The target was the DUF1934 domain-containing protein from Fructilactobacillus fructivorans: MTENEKTKKVQVEISTEINQDGNVERHHFEENGQLVTINGNRYLRYVEHVTGQPDVPVTYRIGKDSIRLTRAGENHLELHFKPNETIEDLYRTPYGNLKIGAHTTSIKQSKDAQTGLEIIEINYELYTNGQKVGDYRVKLQFKC

The starting antibody Fv, numbered sequentially along each chain, was: VH: QVQLQQSGPELVKPGASVKISCKASGYSFAYYFISWVKQRPGEGPEWIGRIIAEDGDISSTGKFKDKATLTADKSSNTAYIHLSSLTSEDSAVYFCARSPGNNGLEYWGQGTTLTVSS VL: DIQMTQSPASLSASVGEAVTITCRLSENVDNYLAWYQQKQGKSPQLLVYRISKLKEGVPSRFSGSGSGTQFSLKINSLQPEDFGTYYCQHTDDDPFTFGGGTKLEIK

Every structure and outcome here came from computational prediction, not from measurement.

We began with heavy I52V and light R50E. The isoleucine lay against the target's R45, and the arginine hydrogen-bonded to its H49. Predicted binding suffered badly. The antibody took a different pose, with the valine on the target's I38 and Y43 and the glutamate paired with its K9, so neither substitution could be judged alone.

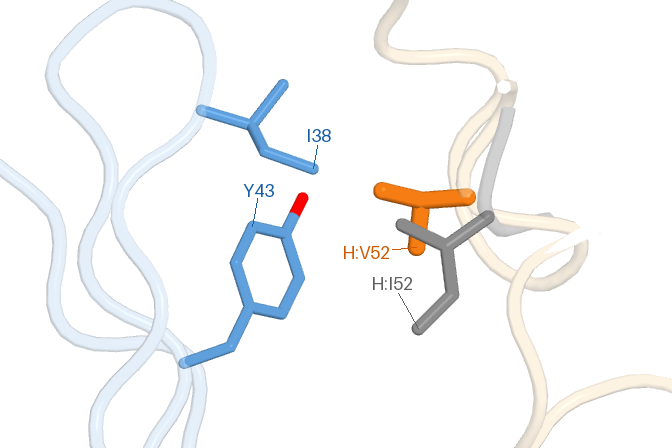
Heavy I52V near target I38 and Y43, with the old binder laid onto the new pose, the old side chain gray, the new orange and target residues blue. Here and below, any dashes link polar atoms that lie close in one sampled model; the discussion ignores those that don't recur across predictions.

Heavy N103H replaced a CDR-H3 asparagine that hydrogen-bonded to the target's H49 and D55. Benchmarked against the reference, our best design so far, it ranked about equally for predicted binding and was not kept. Histidine held the H49 bond and rested against target V47 and D55, perhaps an even trade of polar contact for packing.

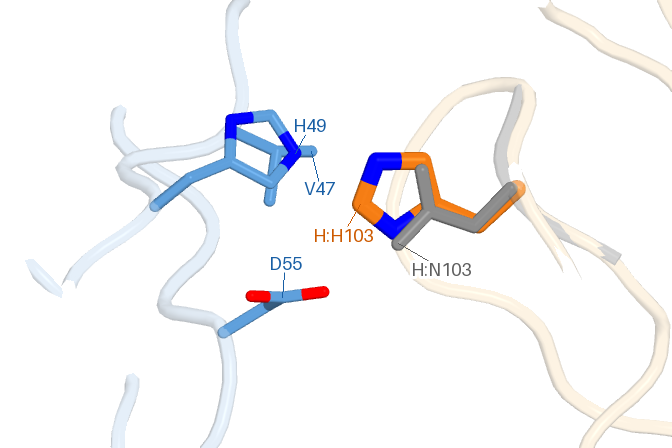
Heavy N103H with target V47, H49 and D55.

Heavy P100Q changed a proline nestled against the target's V47 and P57. The mutant showed a large loss in predicted affinity and could not be placed reliably. A flexible, polar glutamine probably suited that nonpolar patch poorly, and the proline may also have shaped CDR-H3.

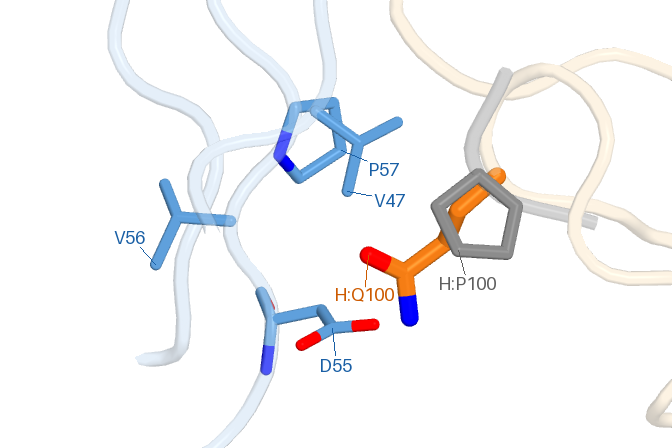
Heavy P100Q with target V47 and P57.

Next came heavy Y32L and light D92E. The tyrosine touched the target's P57 and A72, hydrogen-bonding to the A72 backbone, while the aspartate paired with its K9. Predicted affinity fell sharply, and the pose became uncertain. Leucine has no hydroxyl for that bond, though the longer acid may have contributed.

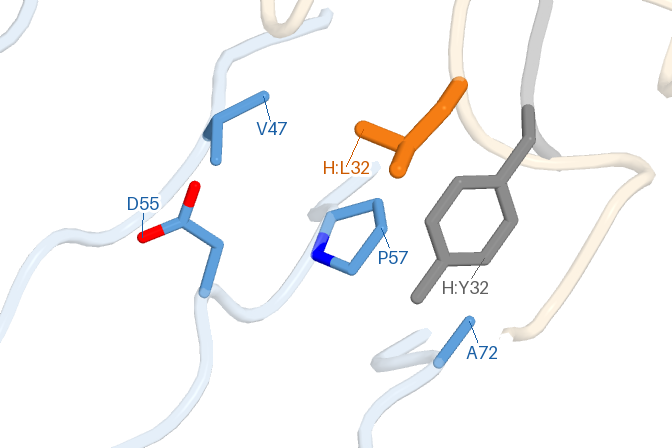
Heavy Y32L with target P57 and A72.

Heavy F33H/I52Y/N103K altered a phenylalanine grazing the target's Q34 and R45, the isoleucine on R45, and the asparagine bonded to H49 and D55. Modelled binding suffered greatly. No dependable pose emerged, leaving no contacts to explain why.

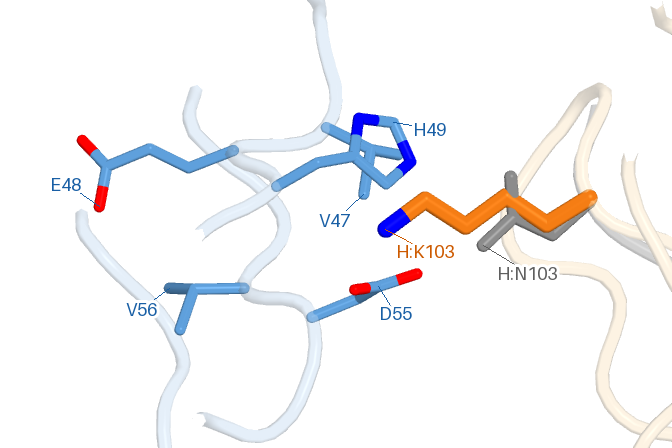
Heavy N103K, laid onto the earlier design's pose, with target V47, H49 and D55.

Heavy G101R/N102D came with light R50G. The glycine brushed the target's V47, the asparagine bonded to its Q34, and the light arginine held its H49. This mutant ranked far below the reference for predicted binding. The new arginine reached target Y46 and V47 and the aspartate kept the Q34 bond, but light G50 made no steady contact. The pose shifted and CDR-H1 lost its bonds to target H76 and A72, which may have outweighed the gains.

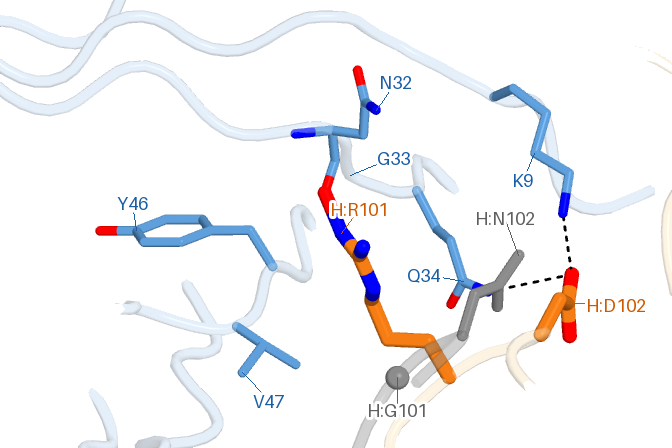
Heavy G101R/N102D with target Q34, Y46 and V47.

Heavy G101L changed that same glycine, alongside light K53R, at a lysine only just reaching the target's D55. Predicted affinity rose, and this became the reference. Leucine lay across target Q34, R45, Y46 and V47, plausibly filling space that glycine left empty. The arginine settled against target H49, and light D30 switched from target N32 to a salt bridge with K9. Either substitution could have helped.

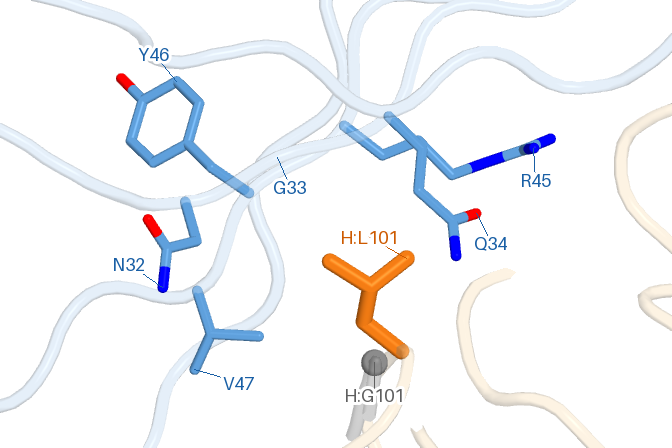
Heavy G101L with target Q34, R45, Y46 and V47.

Light D30E/R53H/E56V changed residues touching the target's K9, H49 and P54, respectively. Predicted affinity held, and the reference stayed. None of the new side chains made steady contact, but light R50 regained H49. These light-chain contacts seemed dispensable, or at least replaceable.

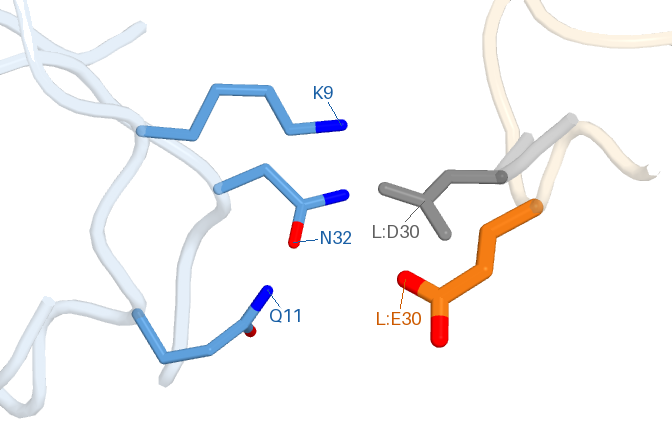
Light D30E with target K9 and N32.

Heavy Y32H/F33Y/N103H involved the tyrosine bonded to the target's A72 backbone, the phenylalanine near its Q34 and R45, and the asparagine bonded to its D55. Computed binding suffered severely. Heavy Y33 bonded to target Q34, but the histidines merely rested on P57 and V47, and heavy D57 lost its salt bridge to target R45. With the tyrosine at heavy 32 gone in two large losses, its backbone bond looked important, though it was never tested alone.

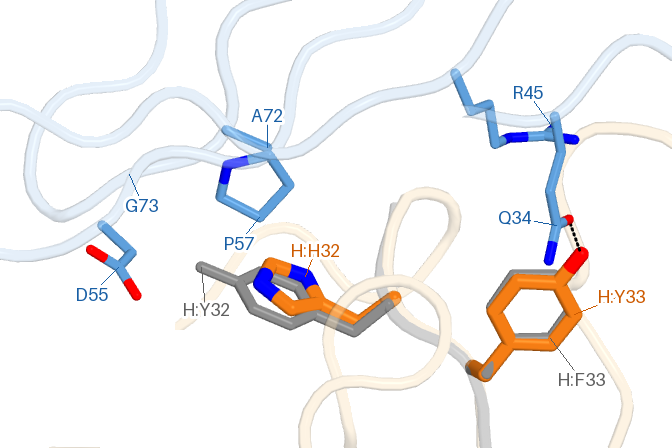
Heavy Y32H/F33Y with target Q34, P57 and A72.

Heavy E54D shortened a CDR-H2 acid that touched the target's Y43 and T59 and paired with its R45 and R68. It ranked higher for predicted binding and became the reference. Aspartate kept only the R68 bridge, while heavy D57 settled against R45. The contacts did not really explain the gain; perhaps the shorter side chain cost less to hold in place.

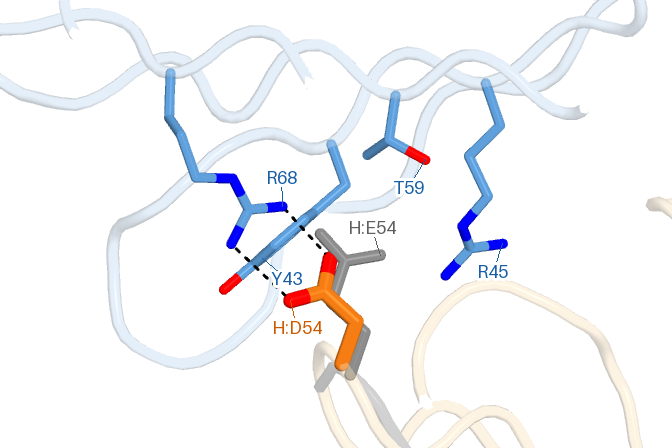
Heavy E54D with target Y43, R45, T59 and R68.

Heavy I58N/P100Y replaced an isoleucine skimming the target's M1 and N4 and the proline on its P57. The mutant showed a large loss in expected affinity, and its placement was unreliable. As with glutamine, losing the compact proline was a plausible cause, although this time it did not change alone.

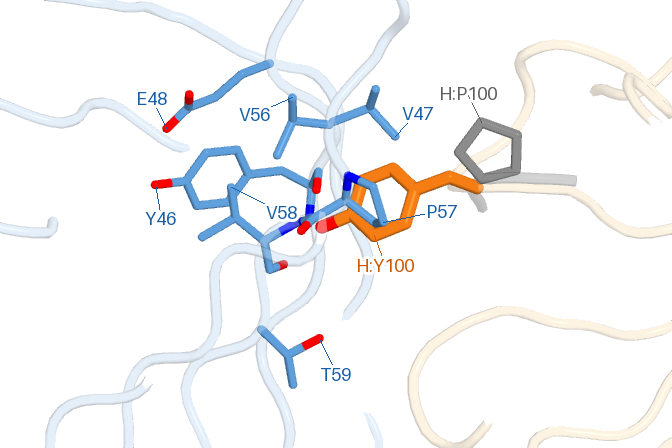
Heavy P100Y, laid onto the earlier design's pose, with target V47 and P57.

Heavy I51W/D55F/D57Q changed an isoleucine with no steady contact and two aspartates, both paired with the target's R45 and touching its I38. Predicted affinity dropped steeply. Tryptophan found no partner, phenylalanine spread over target V36, I38, Y43 and R45, and glutamine bonded to T7. The added packing apparently could not repay both salt bridges, and tryptophan may also have strained the loop.

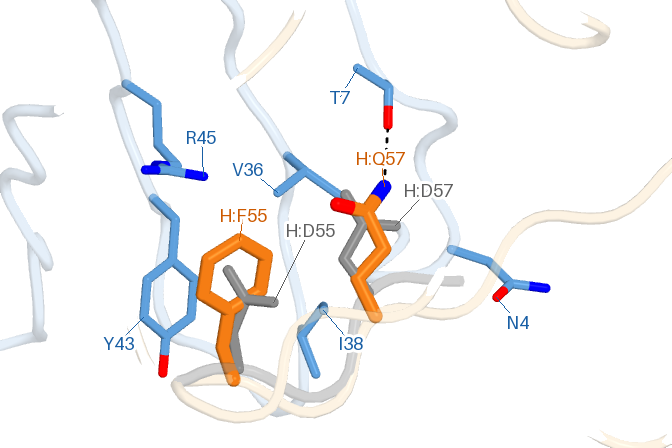
Heavy D55F/D57Q with target T7, V36, I38, Y43 and R45.

Heavy F33Y/D57Y/I58T changed the phenylalanine now resting on the target's R45, one of the aspartates paired with it, and the isoleucine near M1 and N4. Predicted binding improved, and all three were carried forward. Heavy Y33 bonded to target Q34 as heavy N102 let go, Y57 covered target T7 and V36, and T58 bonded to target N4 through both backbone and side chain. Heavy D54 picked up a bridge to R45, which probably made the acid at 57 expendable. No single substitution could claim the gain.

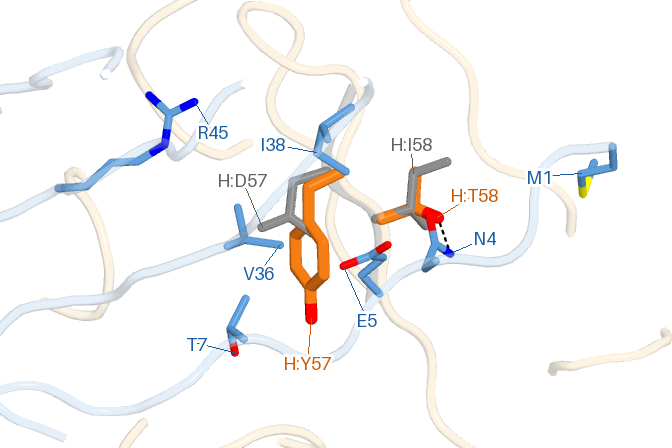
Heavy D57Y/I58T with target N4, T7, V36 and R45.

Heavy D55S/L101F changed the aspartate that paired with the target's R45 beside I38 and Y43, and the leucine spanning its Q34 and R45 to V47. The mutant ranked below the reference for predicted binding. Serine offered R45 only a hydrogen bond, and phenylalanine lay on target G33, Q34 and V47, leaving R45 and Y46. Lost charge or poorer fit could have been responsible.

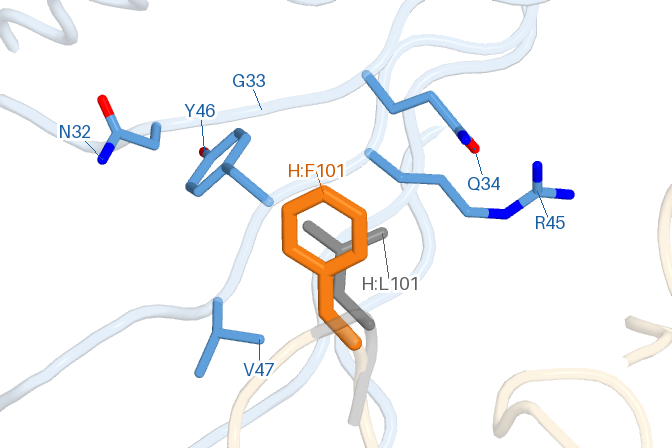
Heavy L101F with target G33, Q34, R45, Y46 and V47.

Heavy D55Q changed that aspartate alone. Predicted affinity declined. Glutamine touched only target Y43, and heavy D54 and L101 also lost R45, which bonded instead to the backbones of heavy Y31 and P100. The aspartate had apparently held the arginine where its neighbors could use it.

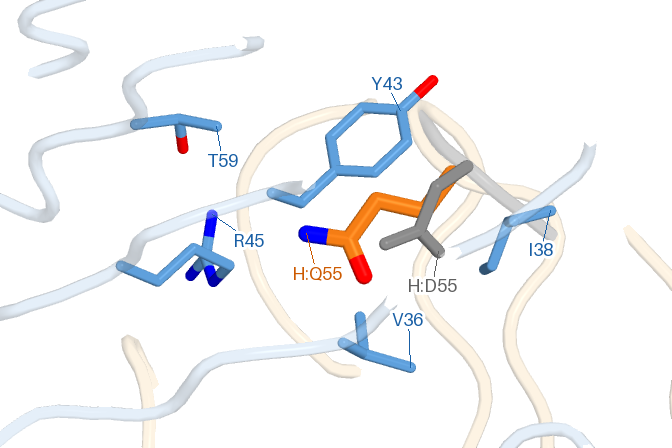
Heavy D55Q with target I38, Y43 and R45.

Heavy D55E lengthened the same acid, while light R53F replaced the arginine lying on the target's H49. Modelled affinity decreased. Glutamate kept the aspartate's contacts, salt bridge included, but heavy L101 lost target R45, and the phenylalanine found no steady partner. The extra length may have displaced R45, though the light substitution could also have mattered.

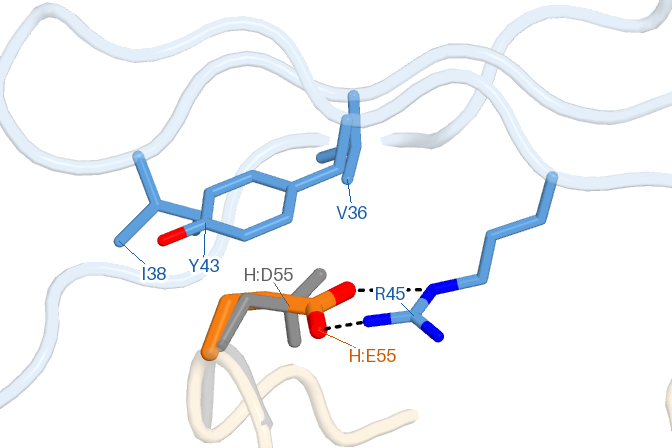
Heavy D55E with target I38, Y43 and R45.

Heavy D54N/D55E/T58I changed the acid bridging the target's R45 and R68, its neighbor paired with R45, and the threonine bonded to N4. Predicted binding suffered. Asparagine only skimmed target Y43, T59 and R68, glutamate kept its bridge, and isoleucine traded the N4 bonds for contact with M1. Losing those charged and polar links was the likely cost.

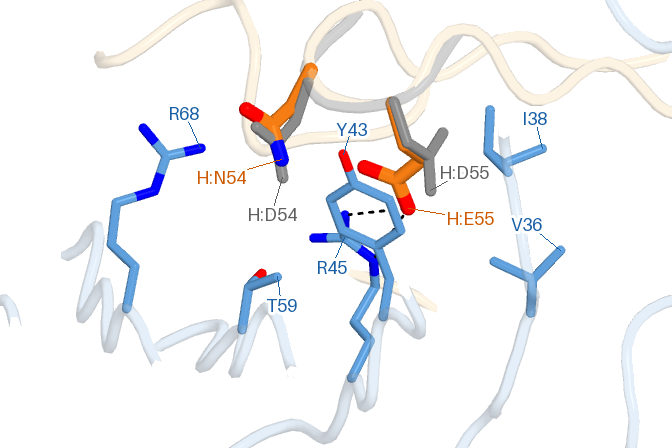
Heavy D54N/D55E with target Y43, R45, T59 and R68.

The best design therefore carried heavy F33Y/E54D/D57Y/I58T/G101L and light K53R. It ranked far above the start for predicted binding, with a confidently modelled interface, and read: VH: QVQLQQSGPELVKPGASVKISCKASGYSFAYYYISWVKQRPGEGPEWIGRIIADDGYTSSTGKFKDKATLTADKSSNTAYIHLSSLTSEDSAVYFCARSPLNNGLEYWGQGTTLTVSS VL: DIQMTQSPASLSASVGEAVTITCRLSENVDNYLAWYQQKQGKSPQLLVYRISRLKEGVPSRFSGSGSGTQFSLKINSLQPEDFGTYYCQHTDDDPFTFGGGTKLEIK

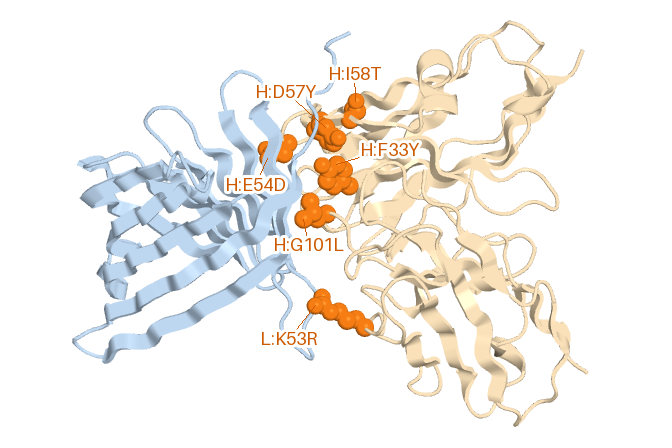
The final complex, with the target pale blue, the binder pale orange and side chains that differ from the start as orange spheres.

So what did this target want? The predictions favored short acids at heavy 54 and 55, facing its R45 and R68, and nonpolar contact from heavy I52, P100 and L101 around its R45, V47 and P57. They favored tyrosine at heavy 32 for the target's A72 backbone, with heavy S28 and Y31 holding H76 nearby. As a group, they preferred tyrosines at heavy 33 and 57, for target Q34 and for T7 and V36, and threonine at heavy 58 for N4. Light-chain acids met the target's K9 and an arginine its H49, though light 30 and 53 appeared negotiable. The predictions argued most clearly against replacing heavy P100 or neutralizing heavy D55, and more tentatively against lengthening that acid or giving up heavy Y32.